The target is a putative peptidase M15, or possibly one domain of it: MTYFSDDELRCQCGCGELKFDDGVRAKLDELREQMGKPLPVTSGYRCPDHPIESRKESGPGAHSTGLAVDIGVQGKDAHRLVALAILSDCPRIGINQKGGARFIHLDWDYTRPGPTIWSY

The starting binder is a nanobody, numbered sequentially along its chain: DVQLVESGGGLVQAGGSLGLSCAASGTLSSDSDMGWYRQAPGKQREMVATSDSKGNPRYADSAKGRFTISRDNAKNTVYLQMNSLKPEDTAVYYCNYFYLTEGDLPIQYWGQGTQVTVSS

Here is the predicted structure of the unmutated complex.
Amino acid sequence: MTYFSDDELRCQCGCGELKFDDGVRAKLDELREQMGKPLPVTSGYRCPDHPIESRKESGPGAHSTGLAVDIGVQGKDAHRLVALAILSDCPRIGINQKGGARFIHLDWDYTRPGPTIWSY
Amino acid sequence: DVQLVESGGGLVQAGGSLGLSCAASGTLSSDSDMGWYRQAPGKQREMVATSDSKGNPRYADSAKGRFTISRDNAKNTVYLQMNSLKPEDTAVYYCNYFYLTEGDLPIQYWGQGTQVTVSS
């Protein structure tokens, strides 16, 4: 079953592009199934011209490879999502659990250092 | 944390003009980007215009030539002047504030939004 629409994974800069990896979408569907509840996507694909990506001195990040997603969860849902991601061998996990716009970053970009967990 | 307060929305006739402002407060970064996104009913939120800390603007194609973003760093405020408004500009306009930590990790904040309605 597919849980994530093209629209919610599309770049938000207005370019209309959606270069999101089909294999990663399948992994997200599995995580969603295991969670048993909706996983709000706050960011999916980000093109190289996206305001955030264009600012990065090291060049576009994992969102520009279509291998990354930010999920707007906090507290025990964030804790559980991280546990499930680790158990399914997600290699790269970013933790933003402070402030008002909390999320968990997941990516499967094996061209980058990993496995790793970082905090924002 | 950063708090954002938008103002200046409202109802305007097609062809008219409207100015938006967004004031940022709290623990601010000296090297931040501020901008405007909008979301119409049933649509994904999309970028309208952004400004970096030096005042360099970026615009969505739909905004070029009609909208002008400007920034007052002394007031930590970003402005969006919208001219030649069309009914398709009708949306909730959200202020966005982001900065990158070391390692190109984005931290974002969003305002609660201000409604812009353009009547035909």

Every structure and every change in binding here comes from prediction, not from measurement.

Q: The starting binder is the initial working design. Its R58, in CDR2, hydrogen-bonds to the target's S54 and the backbone of D49. Assume R to H at position 58 is introduced. Is binding predicted to drop?

A: Yes, it is predicted to drop. H58 makes no lasting contact with the target, probably because histidine is too short to reach arginine's partners. R58 stays.

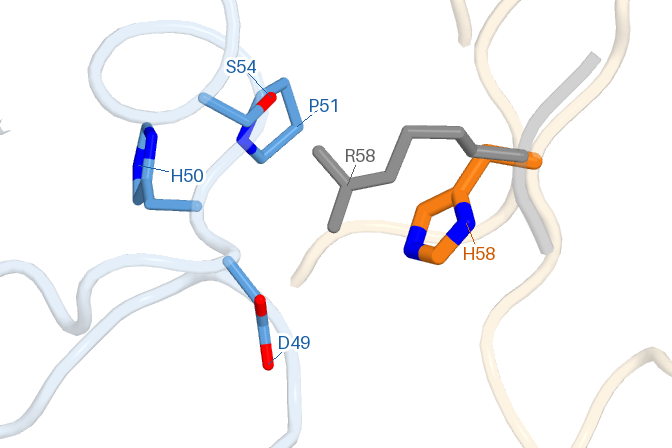
R to H at position 58 beside target D49, P51 and S54, with the old side chain gray, the new one orange and target residues blue. Dashes in these pictures mark polar contacts in a single prediction; the description keeps to bonds found in a majority of the models.

Q: The binder's F98, in CDR3, rests against P51, I52 and R55 on a target helix. True or false: F to L at position 98 strengthens predicted binding.

A: False; predicted binding gets much weaker, and no reliable bound arrangement emerges. Leucine is hydrophobic too, but presumably cannot cover this patch as a broad, flat ring does. F98 stays.

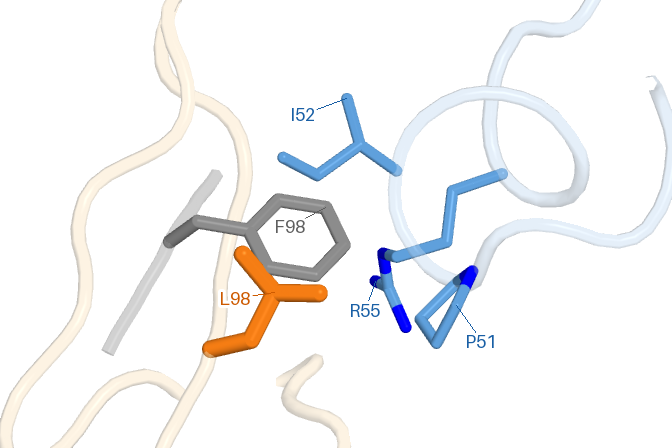
F to L at position 98, with target P51, I52 and R55.

Q: Q108, in the binder's CDR3, lies against the target's I52. How does Q to E at position 108 look for binding?

A: Poor; predicted binding deteriorates sharply, with no trustworthy model of the complex. The side chains are nearly the same shape, so the likely cost is a negative charge beside hydrophobic I52. Q108 stays.

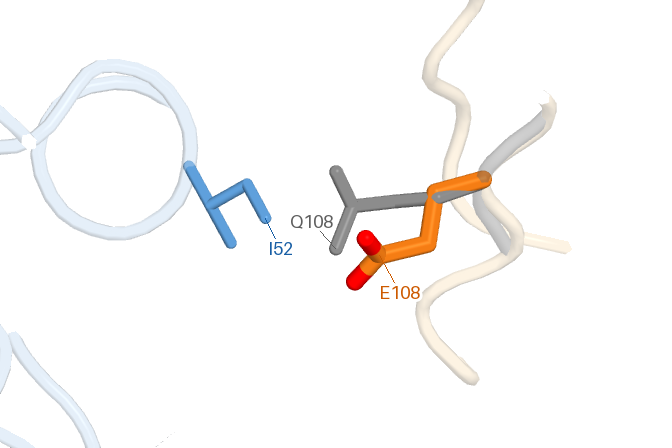
Q to E at position 108, overlaid on the working design's pose, with target I52.

Q: The binder's L100, in CDR3, leans on the target's R55 and K56. Could L to R at position 100 boost affinity?

A: No, it is predicted to reduce binding greatly, and the binder has no dependable placement. Leucine can lie along the hydrocarbon stems of those basic residues, whereas arginine brings a like charge that may repel them. L100 stays.

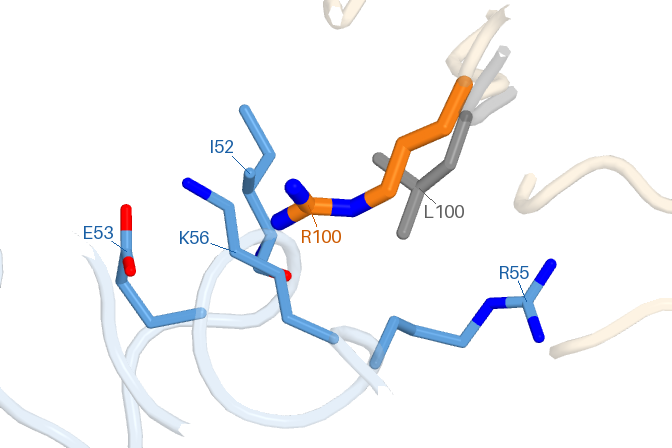
L to R at position 100, overlaid on the working design's pose, with target I52, E53, R55 and K56.

Q: Suppose the same leucine, against target R55 and K56, is changed instead from L to Y at position 100. Would that be an upgrade?

A: No, a large predicted downgrade, again without a reliable complex. Tyrosine is uncharged, so repulsion cannot be the whole story here; the site may also have little room for a larger side chain. L100 stays.

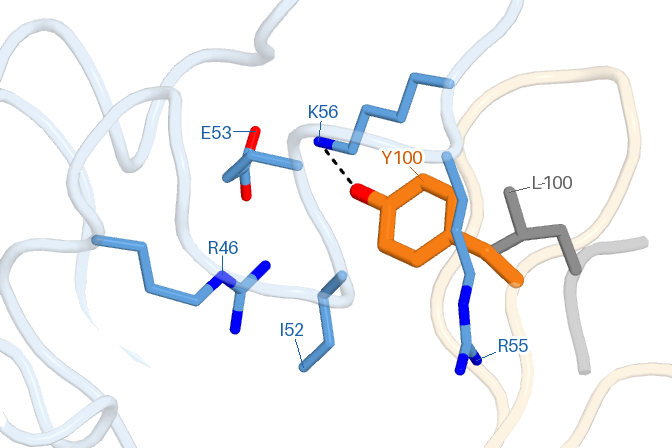
L to Y at position 100, with target I52, R55 and K56.

Q: Binder R58 bonds to target D49 and S54. In CDR3, D104 touches target K56 and hydrogen-bonds to S58 and the backbone of E57 and S58, while I107 touches target Y120. Assume R to V at position 58, D to E at position 104 and I to V at position 107 are introduced together. Is binding predicted to drop?

A: Yes, steeply, and the binder cannot be placed with confidence. Valine cannot supply arginine's hydrogen bonds, which is one plausible cause, but this design does not separate the three substitutions. None is kept.

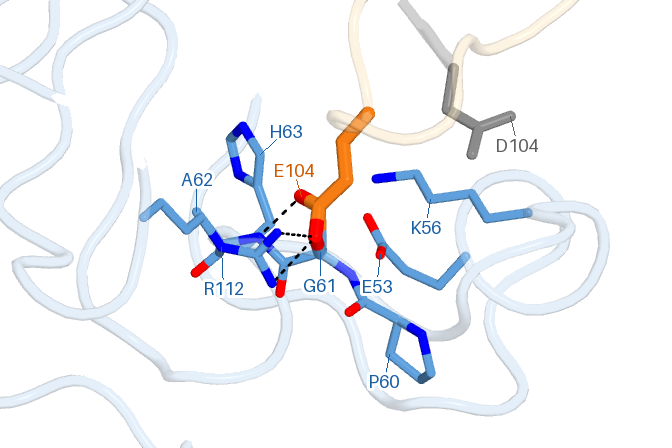
D to E at position 104, with target E53, K56, P60 and H63.

Q: The binder's P106, in CDR3, sits against the target's I52. True or false: P to A at position 106 strengthens predicted binding.

A: True, predicted binding improves. A106 still touches I52, so the contacts do not explain the gain. Removing proline's rigid ring may let the loop settle more comfortably. A106 enters the working design.

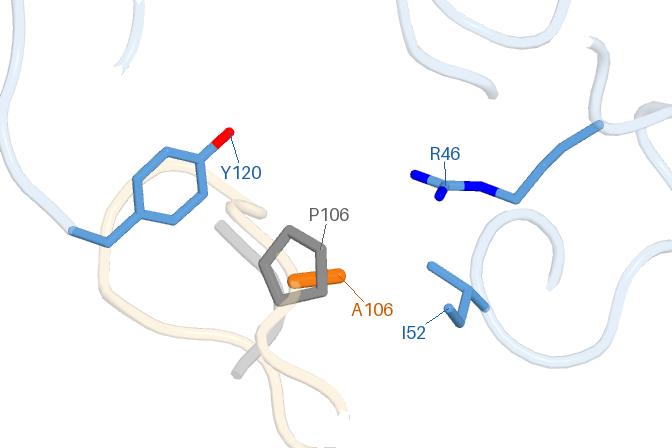
P to A at position 106, with target R46, I52 and Y120.

Q: Binder D104 now touches target K56 and hydrogen-bonds along the loop from K56 to S58. How does D to A at position 104 look for binding?

A: Poor; predicted binding deteriorates. A104 still touches K56, but the hydrogen bonds disappear. A carboxylate is well suited to accepting bonds from backbone amides and a serine hydroxyl, which a methyl group cannot do. D104 stays.

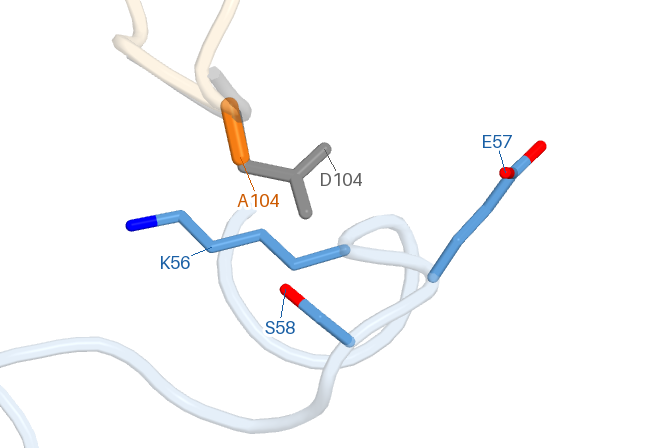
D to A at position 104, with target K56, E57 and S58.

Q: Binder F98 still covers target P51, I52 and R55. Could F to V at position 98 boost affinity?

A: No, it is predicted to reduce binding greatly. V98 reaches only I52, and the binder's framework residue Y37 loses its contact with target Q12. As with leucine, a smaller side chain seems unable to span the patch. F98 stays.

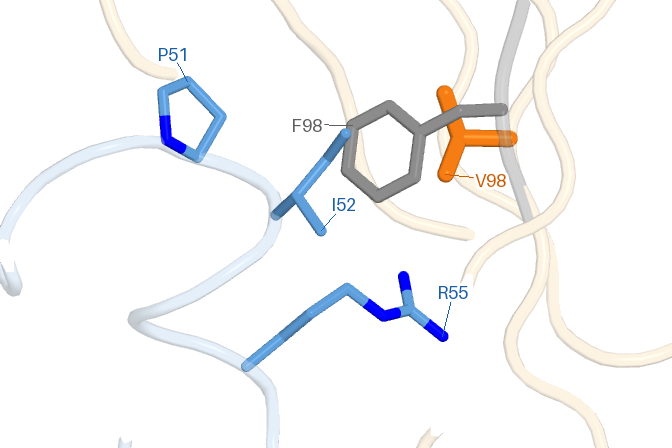
F to V at position 98, with target P51, I52 and R55.

Q: Binder L100 touches target R55 and K56. Suppose L to I at position 100 is swapped in. Would that be an upgrade?

A: No, a predicted downgrade, though a milder one than with arginine or tyrosine. I100 keeps R55 but loses K56. Isoleucine has leucine's size but branches nearer the backbone, which suggests that shape matters here too. L100 stays.

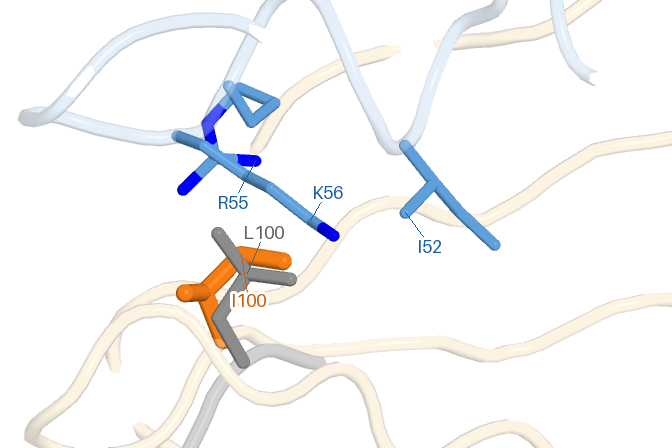
L to I at position 100, with target I52, R55 and K56.

Q: Binder R58 contacts target D49, P51 and S54, L100 contacts target R55 and K56, and D104 holds the target's K56 to S58 loop. Assume R to Q at position 58, L to W at position 100 and D to Y at position 104 are introduced. Is binding predicted to drop?

A: Yes, by a wide margin, and the modelled binder moves to another site. There W100 lies against target M35, K37, K76, D77 and R80 and hydrogen-bonds to the M35 backbone, Y104 meets target R80, and Q58 only grazes target P40 and D77. Replacing several anchors at once probably undoes the original fit, and the new contacts do not compensate. None of the substitutions is kept.

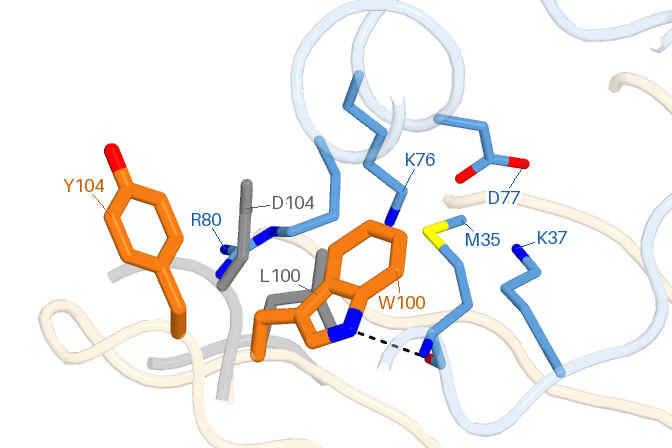
L to W at position 100 and D to Y at position 104, in superimposed binders, with target M35, K37, K76, D77 and R80.

Q: The binder's D33, in CDR1, forms a salt bridge with target R55, while F98 covers target P51, I52 and R55 and A106 touches target I52. True or false: combining D to N at position 33, F to H at position 98 and A to S at position 106 strengthens predicted binding.

A: False; predicted binding gets far weaker, with no convincing complex. The set removes a charge that pairs with R55 and puts polar groups against a hydrophobic patch. Either could hurt, and the blame cannot be divided. The working design is unchanged.

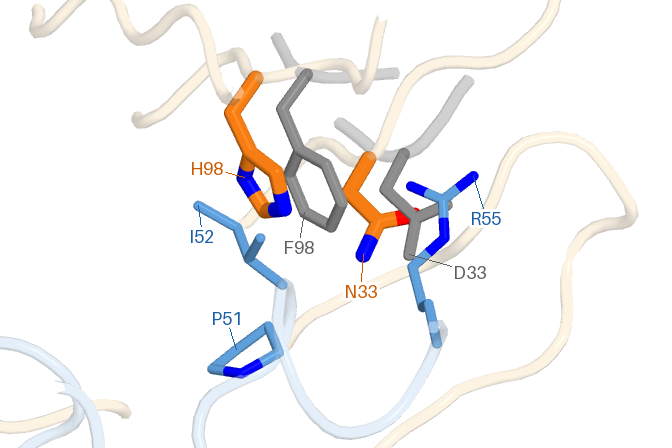
F to H at position 98 and D to N at position 33, with target P51, I52 and R55.

Q: With binder F98 resting on target P51, I52 and R55, how does F to Y at position 98 look for binding?

A: Very poor; predicted binding falls a long way. Y98 keeps those neighbours and even adds hydrogen bonds to the backbone of P51 and I52, so the contacts alone do not explain it. Perhaps the hydroxyl crowds a snug site or is costly to bury. F98 stays.

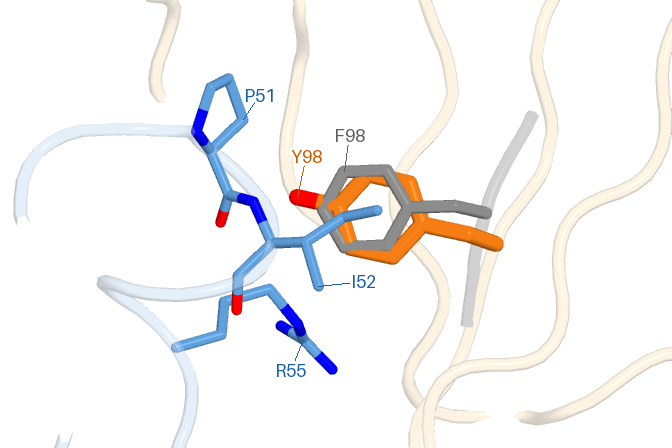
F to Y at position 98, with target P51, I52 and R55.

Q: In the binder's CDR3, D104 bonds to the target's K56 to S58 loop, L105 lies on target W118 and Y120, and Y109 touches target A101. Could D to E at position 104, L to H at position 105 and Y to W at position 109 together boost affinity?

A: Yes, they are predicted to boost binding. Each new residue keeps its predecessor's partners, so any explanation is tentative. E104 preserves the carboxylate, H105 offers a ring to aromatic neighbours, and W109 presents a broader face to A101. No one substitution can be credited, but E104, also part of the earlier set with valines at 58 and 107, is evidently tolerated in this company. All three join A106 in the working design.

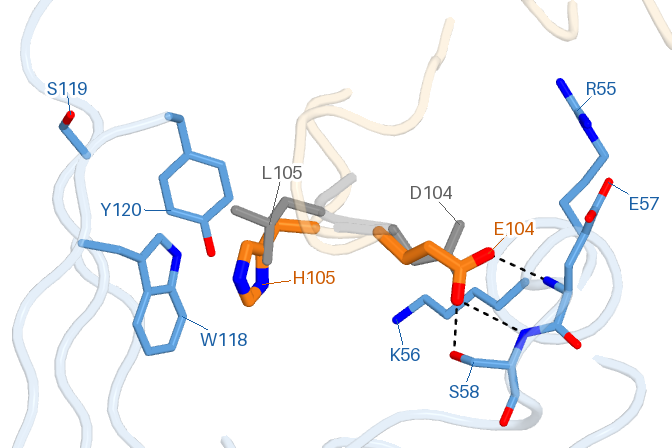
D to E at position 104 and L to H at position 105, with target K56, E57, S58, W118 and Y120.

Q: The binder's S32, in CDR1, has no consistent contact with the target. Suppose S to D at position 32 is swapped in. Would that be an upgrade?

A: No, more of a wash in predicted binding. D32 finds no steady partner either, so an acid seems to gain little just by being near target R55. Elsewhere, the binder's framework residue Q44 gains a hydrogen bond to target R10, to no clear benefit. S32 stays.

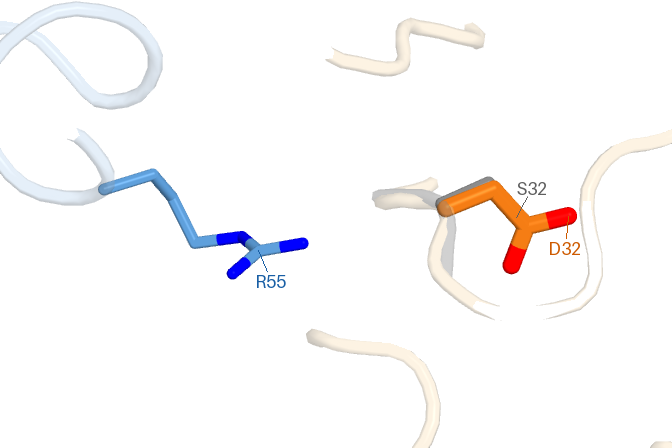
S to D at position 32, with target R55.

Q: Binder I107 touches target Y120. Assume I to L at position 107 is introduced. Is binding predicted to drop?

A: No, it is predicted to rise. L107 keeps Y120 and also reaches N96 and F103 on the target's strands. Branching farther from the backbone probably lets leucine fill this partly aromatic site better. Meanwhile, the binder's framework residue M47 shifts its backbone hydrogen bond from target Q12 to C13. L107 enters the working design.

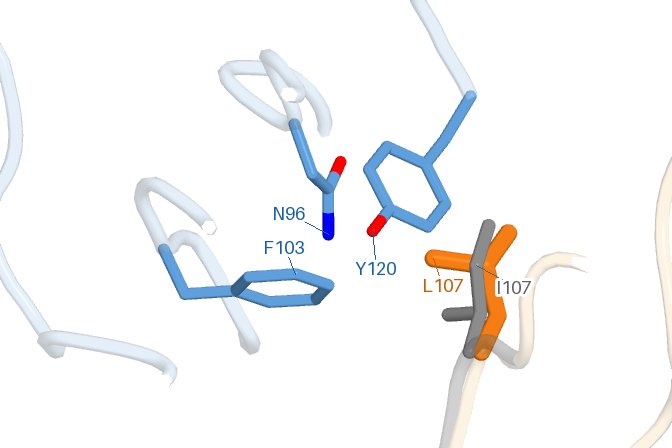
I to L at position 107, with target N96, F103 and Y120.

Q: Binder W109 lies against target A101. True or false: W to H at position 109 strengthens predicted binding.

A: False; predicted binding gets much weaker. H109 has no lasting contact, which suggests that a smaller, more polar ring cannot cover A101 as tyrosine and tryptophan do. The interface shifts too: binder Q44 loses target D7, binder M47 bonds to target Q12 again instead of C13, and binder Q108 regains target I52. W109 stays.

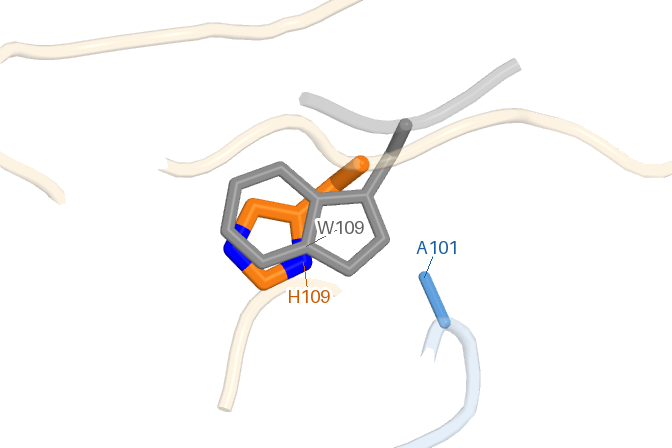
W to H at position 109, with target A101.

Q: In the updated CDR3, F98 still meets target P51, I52 and R55. How does F to Y at position 98 look in this setting?

A: Very poor again; predicted binding deteriorates sharply. Y98 hydrogen-bonds to the P51 backbone and touches P51 and I52, but no longer R55. Since tyrosine fares badly with or without R55, the hydroxyl itself is the likelier problem. F98 stays.

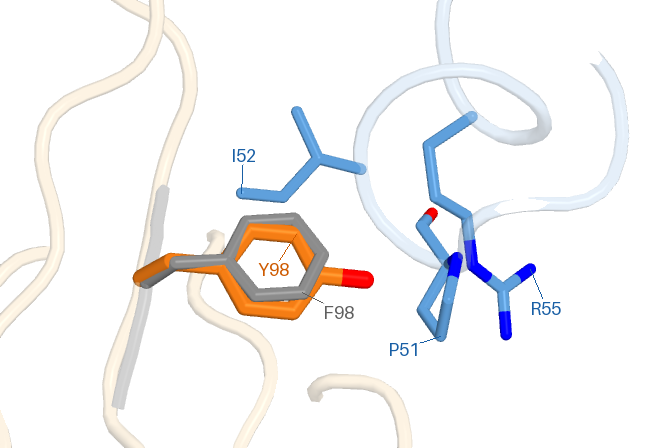
F to Y at position 98, with target P51, I52 and R55.

Q: The binder's D52, in CDR2, only brushes target R55, while H105 lies on target W118 and Y120 and A106 touches target I52. Could D to Q at position 52, H to Y at position 105 and A to I at position 106 together boost affinity?

A: No, they are predicted to reduce binding greatly, leaving no credible bound arrangement. Added bulk at 105 and 106 may crowd the loop, and losing an acid near R55 may contribute, but the effects cannot be separated. None is kept.

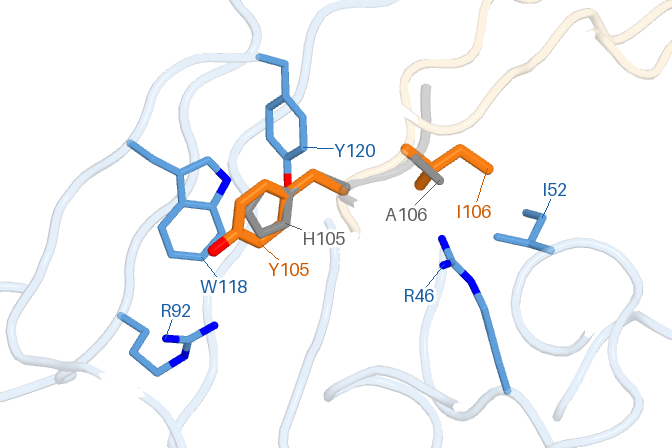
H to Y at position 105 and A to I at position 106, with target I52, W118 and Y120.

The best design overall carries five CDR3 substitutions: D to E at position 104, L to H at 105, P to A at 106, I to L at 107 and Y to W at 109. It is predicted to bind far better than the starting binder, through a confidently modelled interface.

Its sequence is: DVQLVESGGGLVQAGGSLGLSCAASGTLSSDSDMGWYRQAPGKQREMVATSDSKGNPRYADSAKGRFTISRDNAKNTVYLQMNSLKPEDTAVYYCNYFYLTEGEHALQWWGQGTQVTVSS

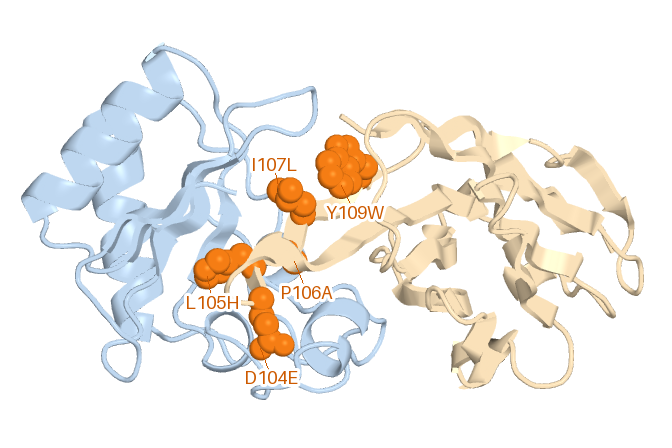
The final complex, with the target pale blue, the binder pale orange and the side chains that differ from the start as orange spheres.

Against the target's helix at P51, I52 and R55, the predictions favor phenylalanine at binder position 98 and alanine over proline at 106. They favor leucine at 100 along target R55 and K56, a carboxylate at 104 for the target's K56 to S58 loop, and arginine at 58 to reach target D49 and S54. Binder D31 and D33 pair with target R55 in the final model, though neither is tested alone.

Farther along CDR3, the predictions favor leucine at 107 against target N96, F103 and Y120, and a large aromatic ring at 109 over target A101. Histidine at 105 fits against target W118 and Y120, although its own contribution is unknown.

They disfavor a smaller side chain or an added hydroxyl at 98, extra bulk, positive charge or early branching at 100, an acid at 108, and histidine at 58 or 109. Close fit appears to matter more than added hydrogen bonds, and the predicted gains all come from reshaping positions 104 to 109 while the other anchors stay in place.